How does an antibody grip a surface crowded with carboxylates, groups that are costly to pull out of water? This site on an archaeal DUF4242 domain-containing protein poses that problem, with acids scattered among prolines, valines and lysines.

Target: MSKFLAVHPMPEPMTVEDATPVGEKTKSLSNADAYWVSSWAQLDDEGKIVKLFCEWNAKSLEDVEDLIEKTEVPTEGVYPMMKVDSEDFR

Starting antibody Fv: VH: QITLKESGPTLVKPTQTLTLTCTFSGFSLNTGDERVSWIRQPPGKALEWLASINWKDREFNNPSLKSRLTVTKDTSKNQVVLTMTNMDPVDTATYYCARAVYLHQPPRVFDVWGQGTLVTVSS VL: DIQMTQSPSSLSTSVGDRVTITCRASQGIAKKLAWYQQKPGKAPKLLIYAASRLHSGVASRFSGSGSGTDFTFTISSLQPEDVATYFCQQYLDEPKTFGQGTKLEIK

Folding the sequences together gives this model.
């Protein structure tokens, strides 16, 4: 399994309530080939979501893209990721 | 101005393959924000979504028809092509192409439709 | 698949009357519902999306409400040009599905 980051700009700022159906659908679609791990939600001054950064474990980039297309969430891109931990620098 | 127009045969015989072309203008299907979709309406019946295609050639098909449908595109010509195999008289319908876009929130909504083309499958 | 059931199937009323059409989803769709107007021989026209948001260029006499499974479309004062078939569509999940429509006529 490799690590991927999917970036989702919102067409307009969304409340957490409005975004809940997206999260539920993404969780329900996760499987052994692509699994949604967690997300960071970038907020505006009113606390509404303007962008989502979604962490995935998947067999390939295509597996993440295929699953995300079924969610119909606006997607800027899906990027392969390598974790760089500050503890690795001495 | 965004427009879509369907073209192709108006009469098809049972068992033949239908090929319809959607020619569009005012957008280019070159980002992940749009899809082009095919929808049909049998005479006097409800609309039925058939398939969609995105900018990376990924197809989304109605499961009830998945084995019969293929959707392709030619971005250089602003065209999307529907192929539907093994036509039957029950497939007689008006066939539309439509643009699907985000309007303020996901998912995408069909905001602009073509005028439609009637396809008759004669027995 | 999510089934959409519309009521009534046809309606005949007078110019100036209030028109109400209902749409029920077989399972919850939040507010992911659109309303279309289709005149004979013409393509559908998007009127309302997100259950209650008026699409650009659509007259203010059209409105929608609802969430979950039960939705209502209203024409506040019927005009002669509103003679058409109206139908709802859920767009939460694939396959996207449509109501069978309500044919609206003037007495």
């Amino acid at each position: 399994m490799s690590k991927f980051l999917a970036v989702h700009p919102m067409p307009e700022p969304m409340t957490v309530e409005d975004a809940t159906p997206v999260g539920e659908k993404t969780k329900s679609l996760s499987n052994a080939d692509a699994y949604w791990v967690s997300s960071w939600a970038q907020l505006d001054d009113e606390g509404k979501i303007v962008k989502l950064f979604c962490e995935w474990n998947a067999k390939s980039l295509e597996d993440v893209e295929d699953l995300i297309e079924k969610t119909e969430v606006p997607t800027e891109g899906v990027y392969p990721m390598m974790k760089v931990d500050s503890e690795d620098f001495r | 101005q965004i427009t879509l127009k369907e073209s192709g045969p108006t009469l098809v015989k049972p068992t033949q393959t239908l090929t319809l072309t959607c020619t569009f203008s005012g957008f280019s299907l070159n980002t992940g924000d749009e899809r082009v979709s095919w929808i049909r309406q049998p005479p006097g019946k409800a609309l039925e979504w058939l398939a969609s295609i995105n900018w990376k050639d990924r197809e989304f098909n109605n499961p009830s028809l998945k084995s019969r449908l293929t959707v392709t595109k030619d971005t250089s010509k602003n065209q999307v092509v529907l192929t539907m195999t093994n036509m039957d008289p029950v497939d007689t319908a008006t066939y539309y192409c439509a643009r699907a876009v985000y309007l303020h929130q996901p998912p995408r909504v069909f905001d602009v439709w073509g005028q439609g083309t009637l396809v008759t499958v004669s027995s | 698949d999510i089934q959409m059931t519309q009521s009534p199937s046809s309606l005949s009323t007078s110019v100036g009357d209030r028109v109400t059409i209902t749409c029920r989803a077989s399972q919850g769709i939040a507010k992911k519902l659109a309303w279309y107007q289709q005149k004979p021989g013409k393509a559908p026209k998007l009127l309302i999306y997100a259950a209650s948001r008026l699409h650009s260029g659509v007259a203010s006499r059209f409105s929608g409400s609802g969430s979950g499974t039960d939705f209502t479309f209203t024409i506040s004062s019927l005009q002669p040009e509103d003679v058409a078939t109206y139908f709802c569509q859920q767009y939460l999940d694939e396959p996207k599905t449509f109501g069978q429509g309500t044919k609206l006529e003037i007495k």

Numbering runs sequentially along each chain, and binder residues are marked heavy or light. Every structure and outcome here is a model's prediction; none is measured.

Q: Heavy R108 forms a salt bridge with target E72, and light D93 with target K25. How's binding affected by heavy R108M/light D93K?

A: Negatively, the model predicts, and no reliable pose emerges. A lysine facing target K25 may be repelled, but this step cannot separate the changes.

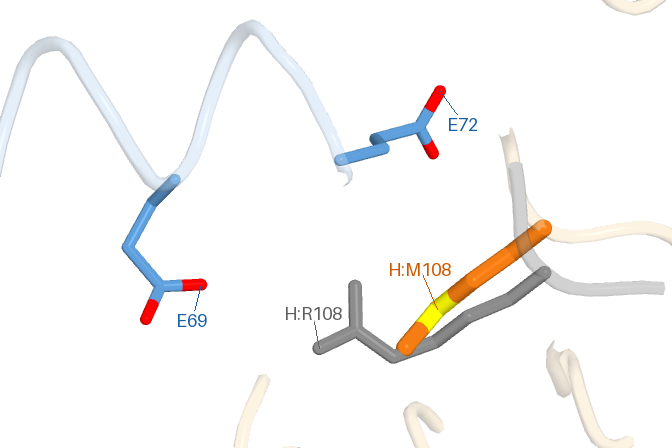
Heavy R108M with target E69 and E72, the old side chain in gray, the new in orange and the target's residues in blue. Only one of the repeated predictions is pictured each time, with dashes for its possible hydrogen bonds; the text follows the consensus of the predictions, so the two can differ.

Q: Light R53 pairs with target E12, and light D93 with target K25. Is binding impaired by light R53N/D93I?

A: Yes, predicted binding is severely impaired, and the pose is uncertain. Removing both charged partners probably costs the light chain its hold.

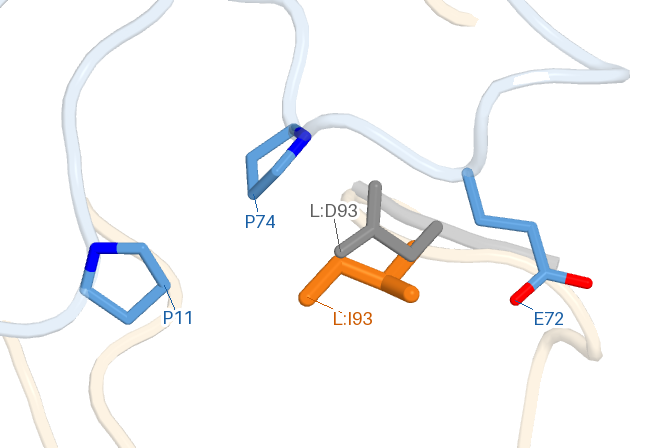
Light D93I with target P11, E72 and P74, the old binder overlaid on the new pose.

Q: Does heavy R108K, replacing the arginine paired with target E72, impair binding?

A: Yes, modelled binding falls sharply. No dependable structure shows why, but positive charge alone is apparently not what this position needs.

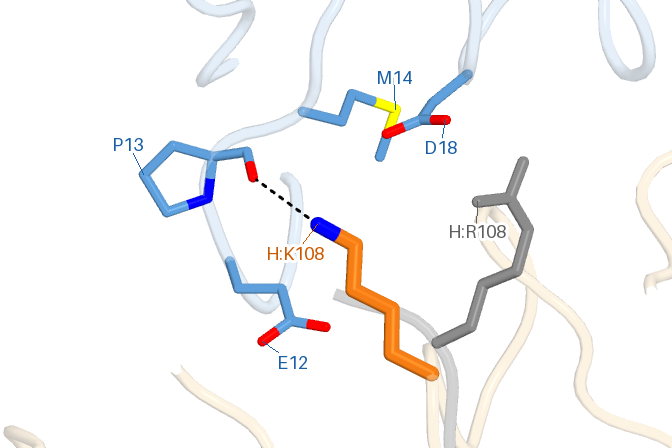
Heavy R108K with target E12, M14 and D18, the old binder overlaid on the new pose.

Q: In CDR-H3, heavy Y102 lies against target P11, E72, V73 and P74 and hydrogen-bonds to the E72 backbone, while heavy R108 pairs with that glutamate. Does heavy Y102H/R108N compromise recognition?

A: Yes, predicted recognition suffers badly, with no settled pose. The smaller side chains may leave this target loop poorly covered.

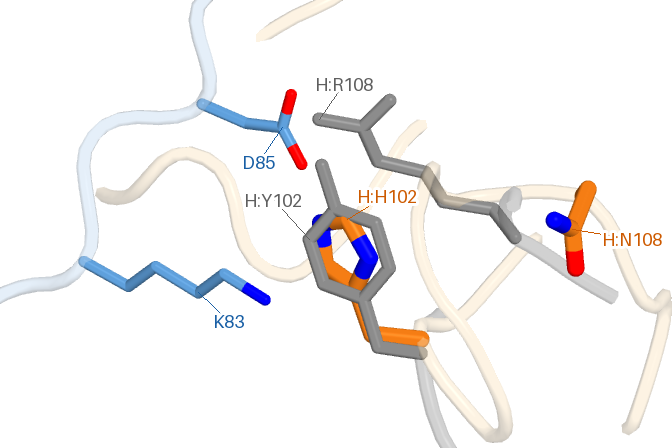
Heavy Y102H/R108N with target K83 and D85, the old binder overlaid on the new pose.

Q: Heavy Q105 touches target M14 and D18, hydrogen-bonding to the latter. How's binding affected by heavy Q105I?

A: It isn't, really, in the prediction, so the start remains the current lead. Isoleucine touches the same residues without the hydrogen bond, and heavy P106 loses contact with target M14. That bond seems dispensable.

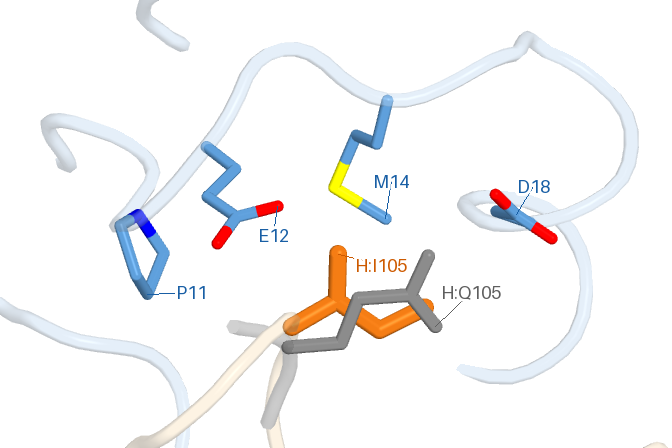
Heavy Q105I with target P11, E12, M14 and D18.

Q: Heavy H104 rests on target E12, and heavy R108 pairs with target E72. Is binding impaired by heavy H104P/R108Y?

A: Yes, computed binding weakens, and the new contacts are unclear. Proline may distort CDR-H3, or tyrosine may fit poorly.

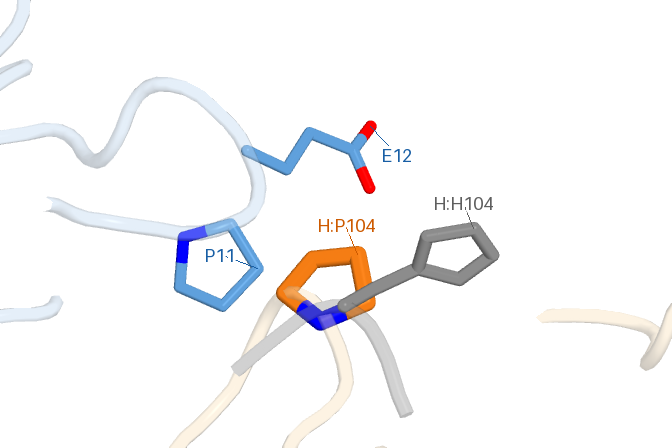
Heavy H104P with target P11 and E12.

Q: Heavy R35, in CDR-H1, forms salt bridges with target E69 and E72 and a hydrogen bond to the E69 backbone. Does heavy R35K impair binding?

A: Yes, binding is predicted to drop, with no trustworthy pose. Lysine keeps the charge but probably cannot span these partners as arginine's broad guanidinium does.

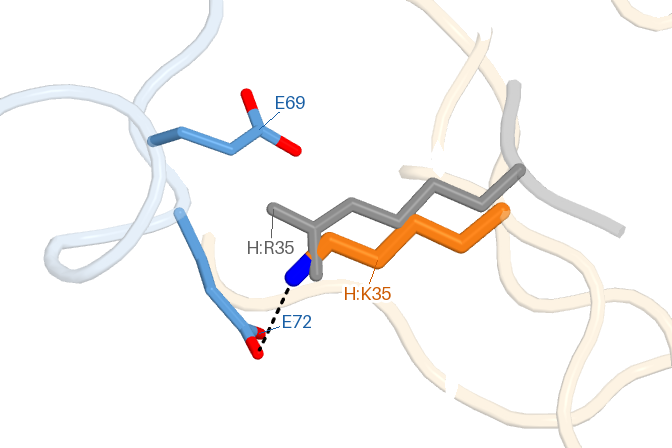
Heavy R35K with target E69 and E72.

Q: Heavy R108 pairs with target E72, and the backbone of light L92 hydrogen-bonds to target K25. Does heavy R108H/light L92D compromise recognition?

A: Yes, modelled recognition is compromised, and the binder's placement is doubtful. Another carboxylate may be unwelcome near this acidic surface, though histidine could also be responsible.

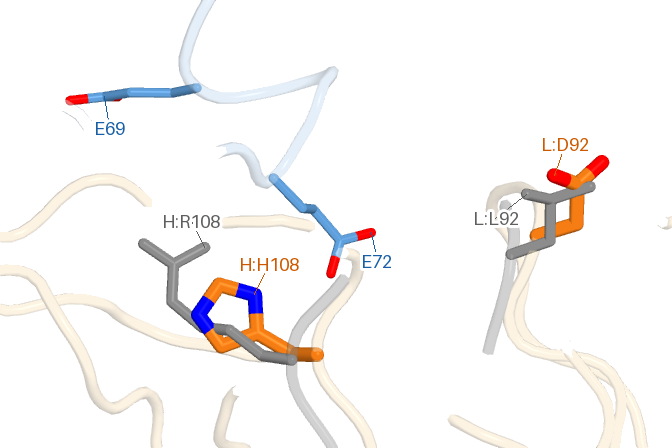
Heavy R108H/light L92D with target E69 and E72.

Q: Heavy Y102 covers target P11 and the loop from E72 to P74. How's binding affected by heavy Y102N alone?

A: Negatively, by prediction, so the start is still the current lead. No clear pose results, but asparagine presumably cannot replace the ring's broad packing surface.

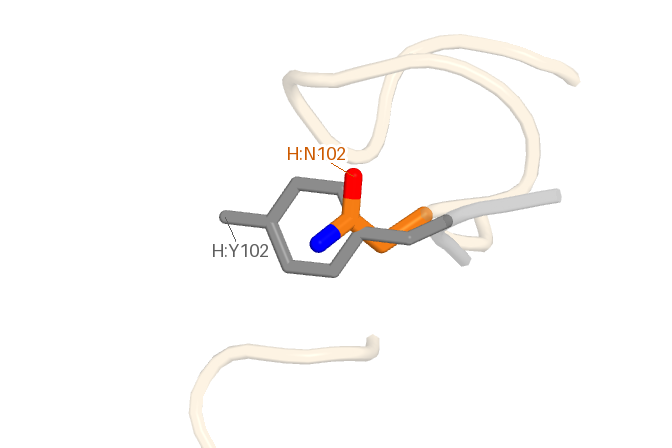
Heavy Y102N, the old binder overlaid on the new pose, with no target residue near enough to draw.

Q: Is binding impaired by heavy R108F, which puts an aromatic ring in place of the arginine paired with target E72?

A: Not at all; predicted binding is enhanced, and this becomes the current lead. Phenylalanine lies against target E72 and hydrogen-bonds to it through its own backbone, while heavy R35 loses its packing and salt bridge with that glutamate. Fit seems to matter more than charge here. The similar tyrosine appears only alongside heavy H104P, so we cannot blame its hydroxyl.

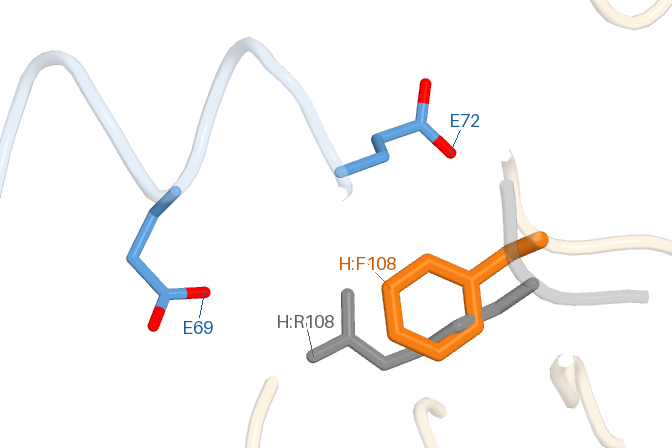
Heavy R108F with target E69 and E72.

Q: Heavy R58, in CDR-H2, forms salt bridges with target E65 and D66, and heavy P106 sits against target M14 and P74. Does heavy R58K/P106F impair binding?

A: Yes, computed binding is far weaker, with no convincing pose. Phenylalanine may be too bulky for proline's place, although lysine may contribute.

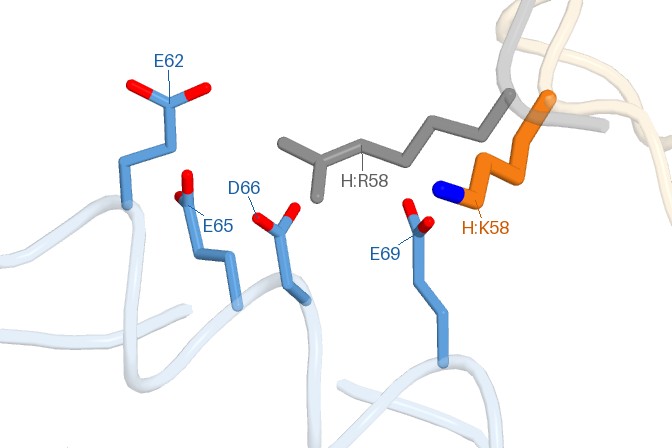
Heavy R58K with target E62, E65, D66 and E69.

Q: Heavy E34 has no consistent target contact, and light K32, in CDR-L1, only grazes target D18. Does heavy E34V/light K32Y compromise recognition?

A: No, predicted recognition improves, and both changes join the current lead. Tyrosine hydrogen-bonds to the target D18 backbone and leans on target P21. Light K31 gains a salt bridge with target D18, and heavy R58 a hydrogen bond to the target E65 backbone. The ring plausibly anchors this helix, but shedding an acid from the heavy chain may also help.

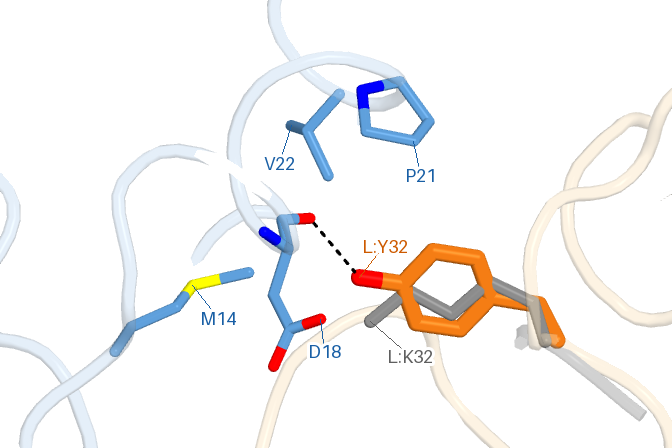
Light K32Y with target M14, D18, P21 and V22.

Q: Heavy R58 pairs with target E65 and D66, while heavy Q105 touches target M14 and hydrogen-bonds to target D18. How's binding affected by heavy R58I/Q105D?

A: Negatively, in the model. Isoleucine merely brushes target D66 and E69. Aspartate still touches target M14 but brings its charge close to target D18. That repulsion is a likely cost, perhaps compounded by the lost salt bridges.

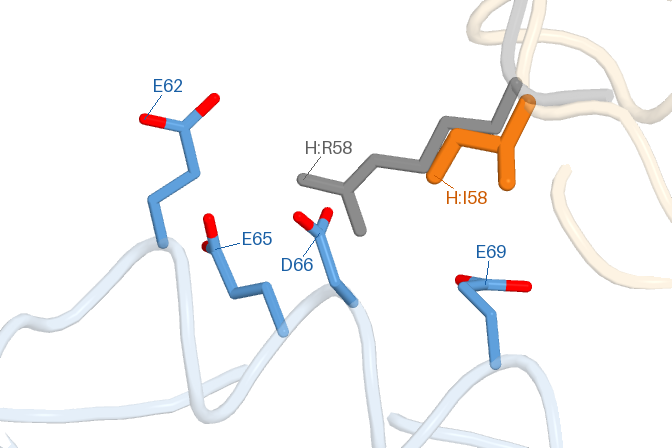
Heavy R58I with target E62, E65, D66 and E69.

Q: Heavy R58 holds those same acids, and heavy P106 meets target M14 and P74. Is binding impaired by heavy R58N/P106G?

A: No, predicted binding is roughly preserved, and the current lead stands. Both new residues scarcely reach the target, but light D93 gains a salt bridge with target K25, and light Y32 shifts from target P21 to V22. Either the lost contacts are dispensable or the light chain may be compensating.

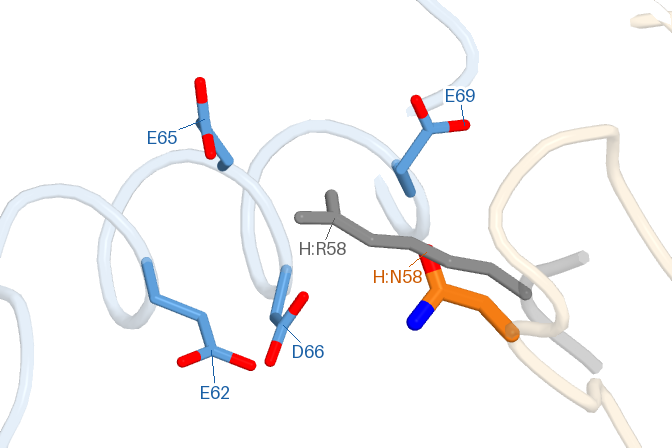
Heavy R58N with target E62, E65, D66 and E69.

Q: Heavy P107 touches target E72, and light A30 touches target P21. Does heavy P107L/light A30G impair binding?

A: No, it improves modelled binding, and both changes are kept. Leucine reaches target V22 as well as E72, while glycine hardly meets target P21. Light Y32 and L92 also close on target V22, and heavy R35 regains its salt bridge with target E72. A hydrophobic cluster around the valine is the likely gain, though neither change is tested alone.

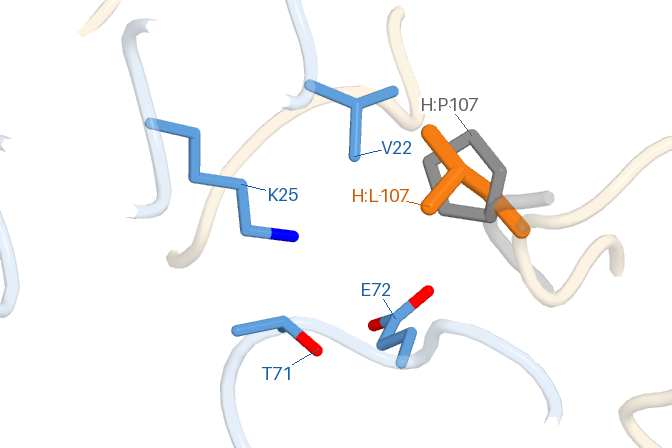
Heavy P107L with target V22, K25, T71 and E72.

The best design overall carries heavy E34V/P107L/R108F and light A30G/K32Y, and is predicted to bind far better than the start.

Final design: VH: QITLKESGPTLVKPTQTLTLTCTFSGFSLNTGDVRVSWIRQPPGKALEWLASINWKDREFNNPSLKSRLTVTKDTSKNQVVLTMTNMDPVDTATYYCARAVYLHQPLFVFDVWGQGTLVTVSS VL: DIQMTQSPSSLSTSVGDRVTITCRASQGIGKYLAWYQQKPGKAPKLLIYAASRLHSGVASRFSGSGSGTDFTFTISSLQPEDVATYFCQQYLDEPKTFGQGTKLEIK

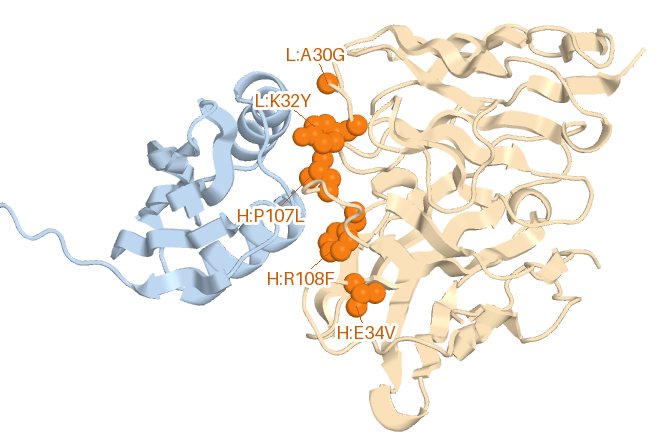
The final complex, target in pale blue and binder in pale orange, with side chains that differ from the start as orange spheres.

What, then, does this target want? The predictions favor well-placed positive charges for its acids: arginine at heavy 35 for target E69 and E72, with light K31, R53 and K96 meeting target D18, E12 and E72 respectively. Heavy R58 adds salt bridges but appears less essential, and heavy 105 tolerates a neutral swap.

They equally favor close packing: tyrosine at heavy 102 and phenylalanine at heavy 108 on the loop around target E72, and, with less certain individual credit, leucine at heavy 107 and tyrosine at light 32 around target V22. They argue against lysine at heavy 35 or 108 and a small side chain at heavy 102. More tentatively, from paired changes, they disfavor bulk at heavy 106, new acids at heavy 105 or light 92, and stripping the charges from light 53 and 93.